Tuning a nanobody against translation initiation factor IF-1

The target was IF-1, a small protein that helps bacterial ribosomes begin translation, here from the bacterial candidate phyla. Its binding site combined a largely hydrophobic patch of strands with loops bearing leucines and charged residues.

Target sequence: MNKKLSRNSNTSNRRRKPASYDKKEDKVYFEGVVTETLPSVRFKVKIDRKNLEPLILECQTKSILKVKKVKIIKGDFVTVEVDLEDLSKGLIVKRN

Starting nanobody: EVQLVESGGGLVQAGGSLRLSCVASGIGYTMGLVAWYRQPPGNERDWVATIFRKRTAYADSVKGRFTVSRDNAKNTLYLQMNSLEPEDTATYYCWDFLADIWGQGTLVTVSS

A model of the two together, with the target as the first chain:
Amino acid sequence: MNKKLSRNSNTSNRRRKPASYDKKEDKVYFEGVVTETLPSVRFKVKIDRKNLEPLILECQTKSILKVKKVKIIKGDFVTVEVDLEDLSKGLIVKRN
Amino acid sequence: EVQLVESGGGLVQAGGSLRLSCVASGIGYTMGLVAWYRQPPGNERDWVATIFRKRTAYADSVKGRFTVSRDNAKNTLYLQMNSLEPEDTATYYCWDFLADIWGQGTLVTVSS
């Protein structure tokens, strides 16, 4: 498999504990803005860094947003979930 | 200019230990969410371990043998590798997720 050194798209949605503990385990959350929509319901999300180039992360929507039919478009502020075990991509979990 | 530089690689016999370092430099730069990856000869780069604040995660193949840590005063990331096996032979890279910066790598060779 051809891996991009900075981005690898292996997202885990494994069940670990009741929903009240999900965000503590091996997930971290960042806020960003959607800068581009891509084919196959993917998005580029810009996460600003102080004194550094912004991070551009390729994201998909987490299944809860798909079930709720939440539309994501360029310019939306979003919350992105990143799995510490798979830093290649993010999941959009919320439209802010 | 922001850089990550790995060191501490070398030749070690199976069962041995090595400690890798990844030193971050650059005015105003502090490592955020950082990870170790490794690329075995002739293979793709594989995730090894991640550290963010006090949370750590490890690949199954290294759990119990490798420990990731950091020293904020020195802006340095460490990987303590114990009970090394020939399968751990690889070039080891550190990566800062938020900055999207890779180091140049340090070679670890584990002989049987």
């Amino acid at each position: 498999m051809n891996k991009k050194l900075s981005r690898n798209s292996n997202t885990s949605n494994r069940r670990r504990k009741p929903a009240s503990y999900d965000k503590k385990e091996d997930k971290v959350y960042f806020e960003g803005v959607v800068t581009e929509t891509l084919p196959s319901v993917r998005f580029k999300v810009k996460i600003d860094r102080k004194n550094l180039e912004p991070l551009i992360l390729e994201c998909q929507t987490k299944s809860i947003l798909k079930v709720k039919k939440v539309k994501i478009i360029k310019g939306d502020f979003v919350t992105v979930e990143v799995d510490l075990e798979d830093l290649s991509k993010g999941l959009i979990v919320k439209r802010n | 200019e922001v850089q990550l530089v790995e060191s501490g690689g070398g030749l070690v016999q199976a069962g041995g230990s090595l400690r890798l370092s990844c030193v971050a430099s650059g005015i105003g730069y502090t490592m955020g969410l950082v990870a170790w990856y490794r690329q075995p000869p002739g293979n793709e780069r594989d995730w090894v371990a991640t550290i963010f604040r006090k949370r750590t995660a490890y690949a199954d193949s290294v759990k119990g043998r490798f420990t990731v840590s950091r020293d904020n005063a020195k802006n340095t990331l460490y990987l303590q590798m114990n009970s090394l096996e020939p399968e751990d032979t690889a070039t080891y890279y550190c990566w800062d997720f938020l900055a999207d910066i890779w180091g140049q790598g340090t070679l670890v060779t584990v002989s049987s």

All structures and binding effects described here were computed, and none was measured. Residues are numbered sequentially along each chain, without an antibody numbering scheme.

In the starting model, the binder's Phe97 in CDR3 lay against target Phe30, Leu55, Leu57, Val82 and Leu87. Binder Leu33 in CDR1 shared part of that patch, while CDR2 hydrogen-bonded to the target backbone at Lys24, Lys27 and Leu84. This design served as the first running best.

1. The predicted outcome of D96K, F97W and D100Y, all in CDR3, was a loss of binding. Binder Phe97 had covered the hydrophobic patch, Asp100 had formed a salt bridge with target Arg7, and Asp96 had lacked a steady partner. The variant could not be placed reliably, so its contacts were unknown. Removing the salt bridge may have contributed. The starting design was kept.

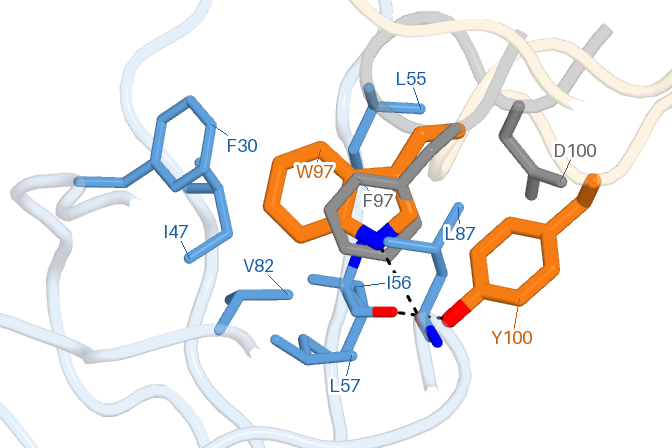
F97W and D100Y near target Phe30, Leu55, Leu57, Val82 and Leu87, with old side chains gray, new ones orange and target residues blue. Throughout, dashed lines are the polar contacts of just the one model drawn; some don't hold up in repeat predictions, and the text doesn't count them.

2. Swapped into the running best, T30E, F52Y, R55K and F97W boosted predicted binding. In a shifted pose, binder Trp97 kept the hydrophobic contacts and hydrogen-bonded to the backbone of target Leu87; its indole offers a donor that phenylalanine lacks. In CDR2, Tyr52 reached target Phe30 as well as Val28, and Lys55 kept the backbone bonds while adding contact with target Glu25. Glu30 in CDR1 had no steady partner. F97W had also appeared in step 1, so its accompanying substitutions evidently mattered. All four were carried forward.

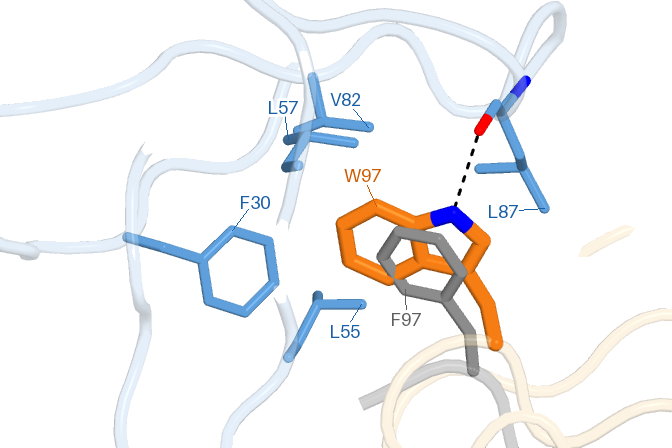
F97W among target Phe30, Leu55, Leu57, Val82 and Leu87.

3. Modelled binding for the Y29I, K54D and L98D variant seemed far weaker than for the running best. Binder Tyr29 in CDR1 had rested on target Leu52, and Leu98 in CDR3 on target Phe30 and Arg49, while Lys54 in CDR2 had made no lasting contact. No dependable pose emerged, leaving lost packing as only a possible cause. The set was dropped.

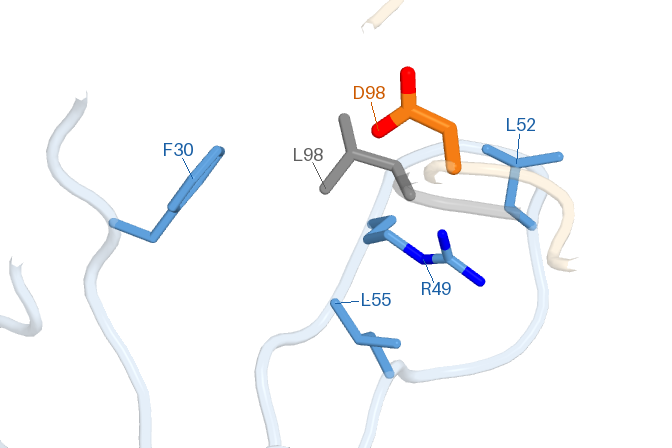
L98D beside target Phe30, Arg49, Leu52 and Leu55.

4. The binder was altered by T50R, Y52I, T56N and A99Q, and its predicted grip loosened greatly. In CDR2, Thr50 had hydrogen-bonded to the backbone of target Leu84, and Tyr52 had covered target Val28 and Phe30. Binder Thr56 and Ala99 had only grazed the surface. The new pose was uncertain, but a long, charged arginine plausibly fitted poorly where a small threonine had sat. None was kept.

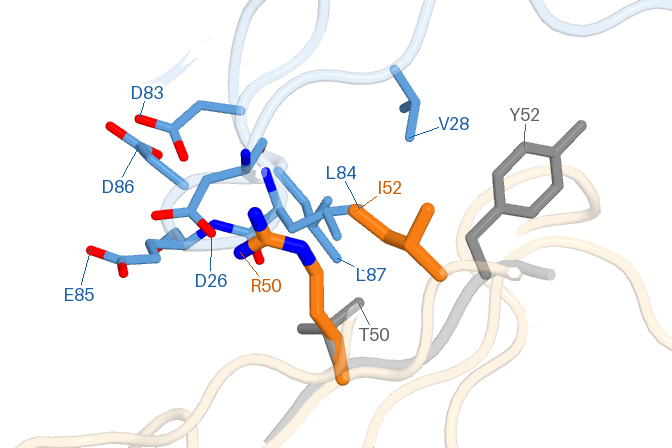
Y52I and T50R, laid onto the earlier pose, near target Val28, Leu84, Glu85 and Leu87.

5. The computed outcome of L33I, T50M, L98M and A99V was a loss of binding. Binder Leu33 had touched target Leu84 and Leu87, binder Leu98 had met target Phe30 and Arg49, and binder Ala99 had been peripheral. Methionine lacks the hydroxyl of binder Thr50, so the bond to target Leu84 may have suffered, although no trustworthy pose was available to check. The running best stood.

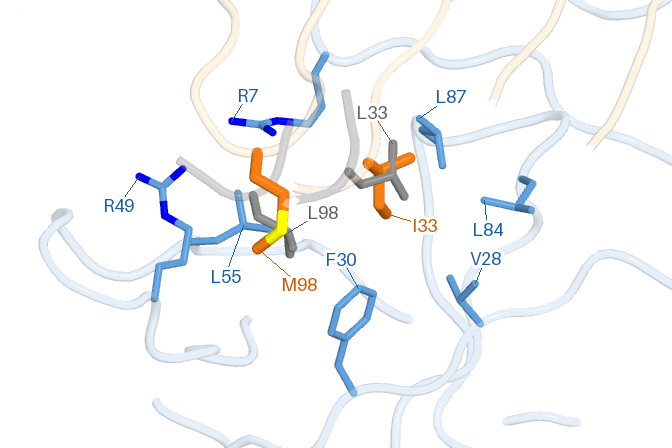
L98M and L33I near target Phe30, Arg49, Leu84 and Leu87.

6. Introduced together, M31D, W95Y and L98D strongly boosted predicted binding. The pose shifted, and binder Asp98 traded the leucine's contacts for a salt bridge with target Arg49 and packing against target Leu52. Asp31 in CDR1 bonded through its backbone to the same arginine, where methionine had made no steady contact. Tyr95 in CDR3 stayed on target Leu87, and framework Trp47 gained contact with target Leu84. Charge pairing probably helped, yet L98D had also been part of the loss in step 3 and could not take sole credit. All three were carried forward.

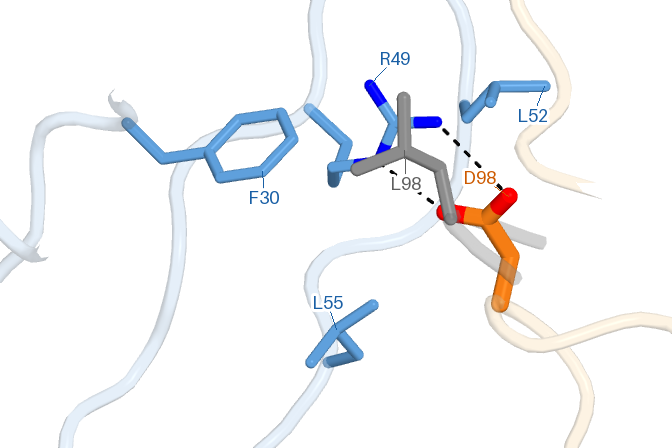
L98D with target Phe30, Arg49, Leu52 and Leu55.

7. Predicted binding for the D31N, L33Q and K55R variant was far below that of the running best. Binder Asp31 had bonded to target Arg49, and binder Lys55 to the backbone of target Lys27. Glutamine put a polar amide where binder Leu33 had met target Leu84 and Leu87, a likely mismatch, though the variant had no reliable pose. It was set aside.

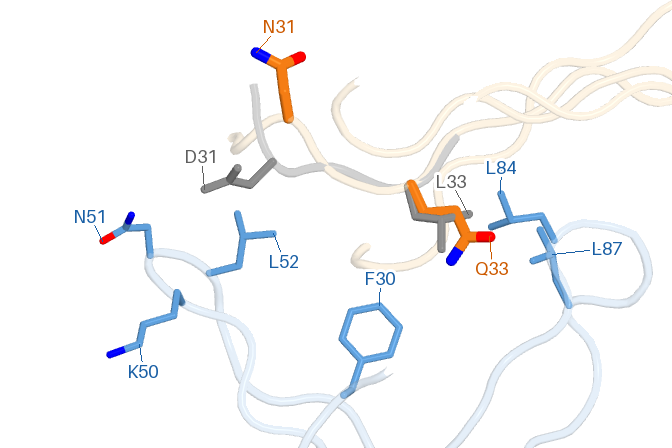
L33Q and D31N, laid onto the earlier pose, near target Phe30, Asn51, Leu52, Leu84 and Leu87.

8. The binder received D31E, L33I and A35S in CDR1, and its modelled grip loosened sharply. Binder Asp31, the partner of target Arg49, grew by one carbon; binder Leu33 became branched nearer the backbone; and binder Ala35, which had brushed target Leu87, gained a hydroxyl. These conservative substitutions left the pose unresolved, suggesting that exact shape mattered here. The running best was unchanged.

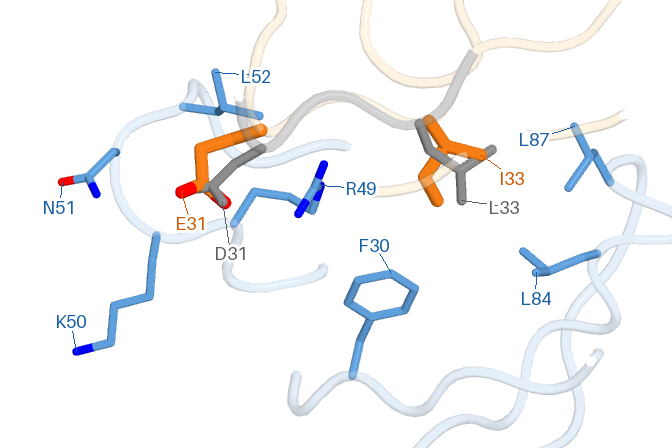
L33I and D31E, laid onto the earlier pose, near target Arg49, Asn51, Leu84 and Leu87.

9. The predicted outcome of D31W, T56R and D98Y was a large loss of binding. Binder Tyr98 lay against target Phe30 and Arg49 and made a backbone bond to the latter, but the salt bridge was gone. Binder Trp31 found no steady partner, and Arg56 only skimmed target Asp26. Binder Trp47 and Tyr95 also lost their packing with target Leu84 and Leu87, respectively. Aromatic bulk apparently did not make up for the aspartates, and the set was discarded.

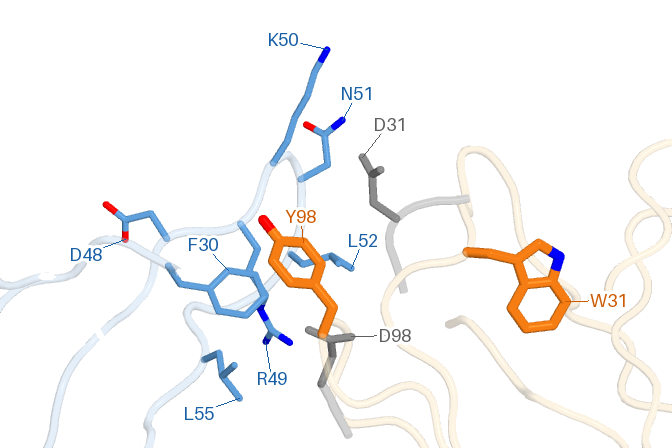
D98Y and D31W near target Phe30, Arg49, Asn51 and Leu52.

10. Swapped into the running best, K55E, T56V and D98G impaired computed binding. In a shifted pose, binder Glu55 touched target Val28 but lost the bond to the backbone of target Lys27, consistent with a carboxylate being unable to donate it. Binder Val56 remained marginal, while Gly98 gave up the salt bridge to target Arg49 and the contact with target Leu52. Either missing polar interaction could have contributed. Nothing was retained.

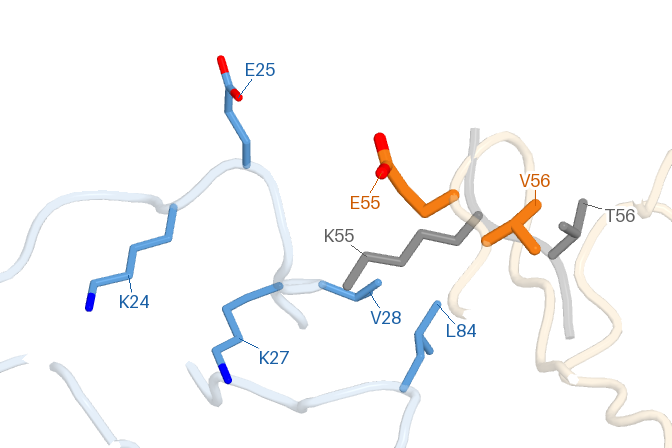
K55E and T56V near target Lys24, Glu25, Lys27, Val28 and Leu84.

11. Expected binding for the G32Y, L33M, K55R and W97L variant was much weaker than for the running best. Binder Trp97 had spanned the hydrophobic patch and bonded to the target backbone, and leucine offers less surface and no side-chain donor. Tyrosine also added bulk at binder position 32, near target Arg49. Without a credible pose, these possibilities could not be separated from effects at binder Leu33 and Lys55. The variant was dropped.

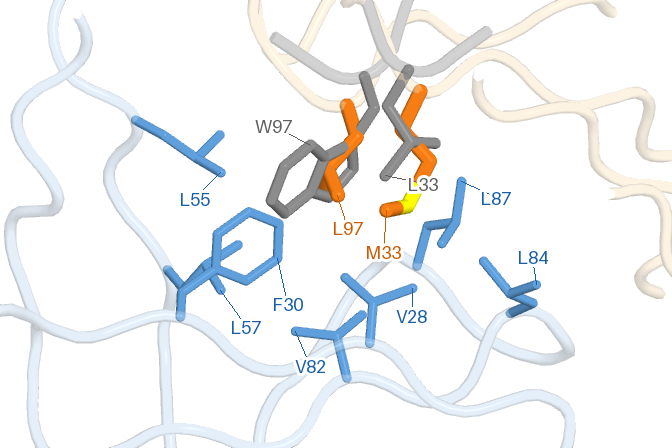
W97L and L33M among target Phe30, Leu55, Leu57, Val82, Leu84 and Leu87.

12. The binder was altered by G28T, G32A and R53E, and its predicted grip tightened. Thr28 in CDR1 and Glu53 in CDR2, like their predecessors, made no steady contact, while Ala32 in CDR1 lightly touched target Arg49 and now Leu52. The pose shifted, however: binder Asp31 gained a hydrogen bond to target Asn51 and packing with target Leu52, and binder Tyr52 bonded to target Arg49. Replacing flexible glycines may have steadied CDR1. All three were carried forward.

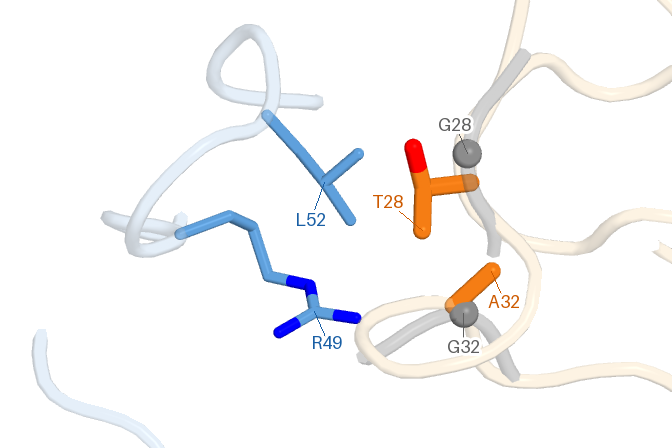
G32A and G28T with target Arg49 and Leu52.

13. The computed outcome of K54D, D96Q and A99T was no real change in binding. These CDR2 and CDR3 positions had no lasting target contact before or after, which probably explained why even changes of charge were tolerated. The running best was retained.

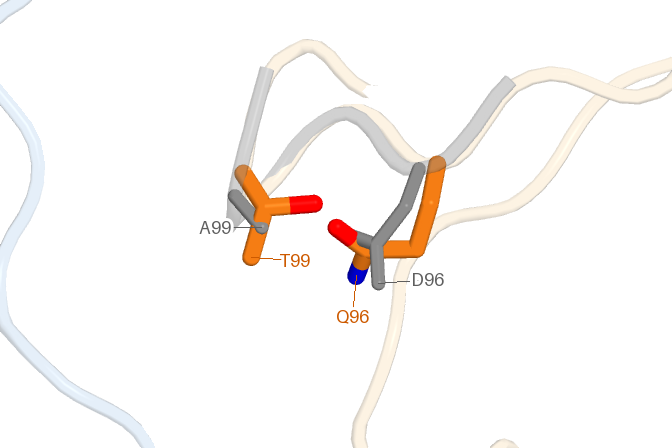
A99T and D96Q, with no target residue near enough to draw.

14. Placed in the running best, I27R, T56S and A57G severely impaired predicted binding. Ile27 in CDR1 had rested on target Leu52, whereas arginine formed a salt bridge with target Glu53. In CDR2, Gly57 lost alanine's packing against target Asp26 and Leu84, and Ser56 stayed marginal. The pose moved, separating binder Asp31 from target Asn51 and Leu52, and binder Trp97 from target Arg49. The new salt bridge apparently did not repay these losses, and the set was rejected.

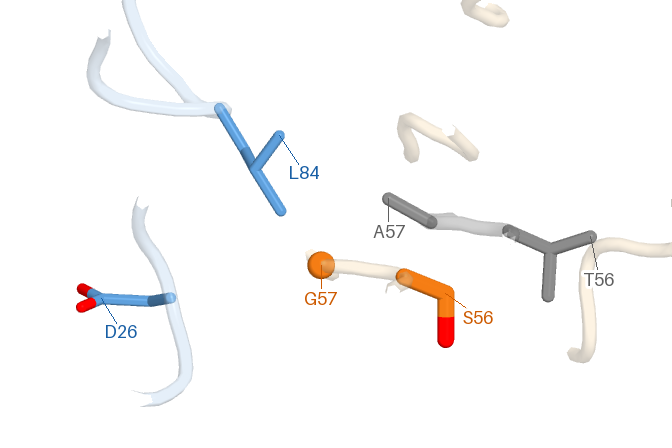
A57G and T56S beside target Asp26 and Leu84.

15. Modelled binding for the L33P, T50I, Y52V and Y95D variant seemed far lower than for the running best. Binder Leu33 and Tyr95 had contacted target Leu87, binder Thr50 had held target Leu84, and binder Tyr52 had engaged target Val28, Phe30 and Arg49. No convincing pose was found. Losing aromatic rings, losing threonine's hydroxyl or constraining the backbone with proline could each have hurt. None was adopted.

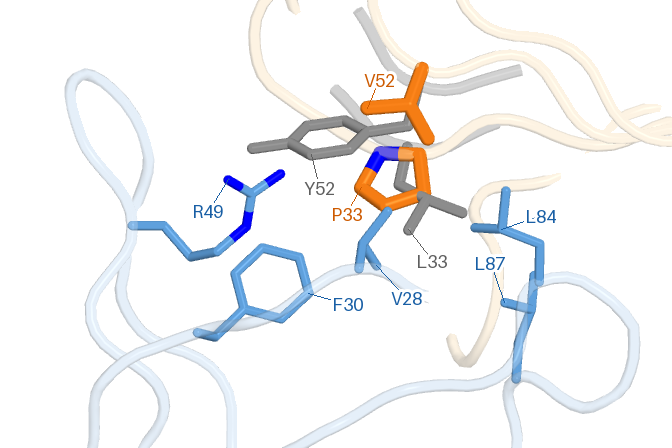
Y52V and L33P, laid onto the earlier pose, near target Val28, Phe30, Arg49, Leu84 and Leu87.

16. The binder received T28D, Y95W and D100N, and its computed grip loosened greatly. Binder Trp95 still touched target Leu87, and binder positions 28 and 100 remained without steady partners. The pose shifted, costing binder Asp31 its bond to target Asn51 and its packing with target Leu52, and framework Trp47 its bond to the backbone of target Leu84. The larger ring may have displaced the binder, but contacts at the substituted positions did not explain the loss. The running best stayed.

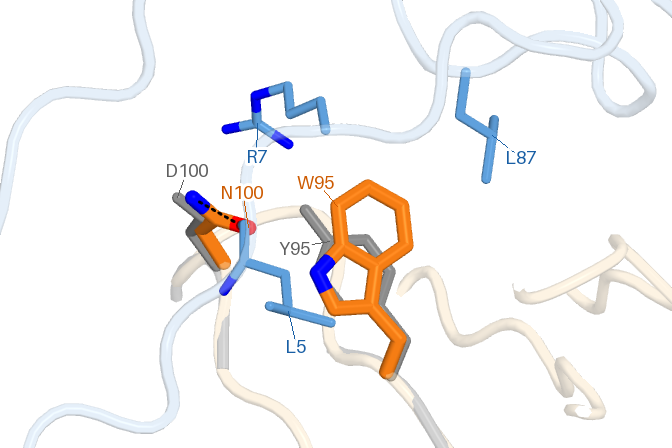
Y95W and D100N, with the old binder laid onto the new pose, near target Leu5, Arg7 and Leu87.

The best design overall came from step 12 and carried G28T, T30E, M31D, G32A, F52Y, R53E, R55K, W95Y, F97W and L98D. It was predicted to bind far better than the start, with moderate confidence in its modelled interface.

Final nanobody: EVQLVESGGGLVQAGGSLRLSCVASGITYEDALVAWYRQPPGNERDWVATIYEKKTAYADSVKGRFTVSRDNAKNTLYLQMNSLEPEDTATYYCYDWDADIWGQGTLVTVSS

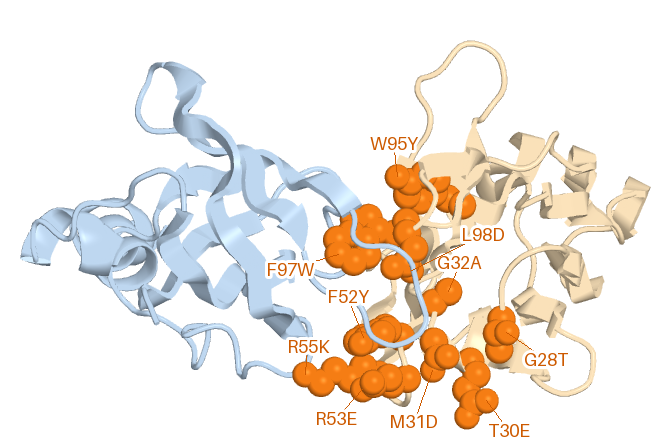
The final complex, with the target pale blue, the binder pale orange and side chains that differ from the start as orange spheres.

Because substitutions always came in groups, this target's preferences at single positions remain inferences. Over its hydrophobic patch, the predictions favored a large aromatic with a hydrogen-bond donor, binder Trp97, supported by Leu33, Tyr52 and Tyr95. Facing the target loop from Arg49 to Leu52, they favored short acidic residues, binder Asp31 and Asp98, along with nonpolar Ile27. The target backbone was held by hydrogen bonds from binder Trp47, Thr50 and Lys55, with the binder's small Ala57 packing nearby.

The predictions disfavored every set that replaced binder Leu33 or Thr50, removed the ring at binder positions 52, 95 or 97, or exchanged binder Asp31, Lys55, Tyr95 or Asp98 once installed, even for a close chemical relative. They left more freedom at binder positions 54, 96 and 99, which had no steady hold on the target.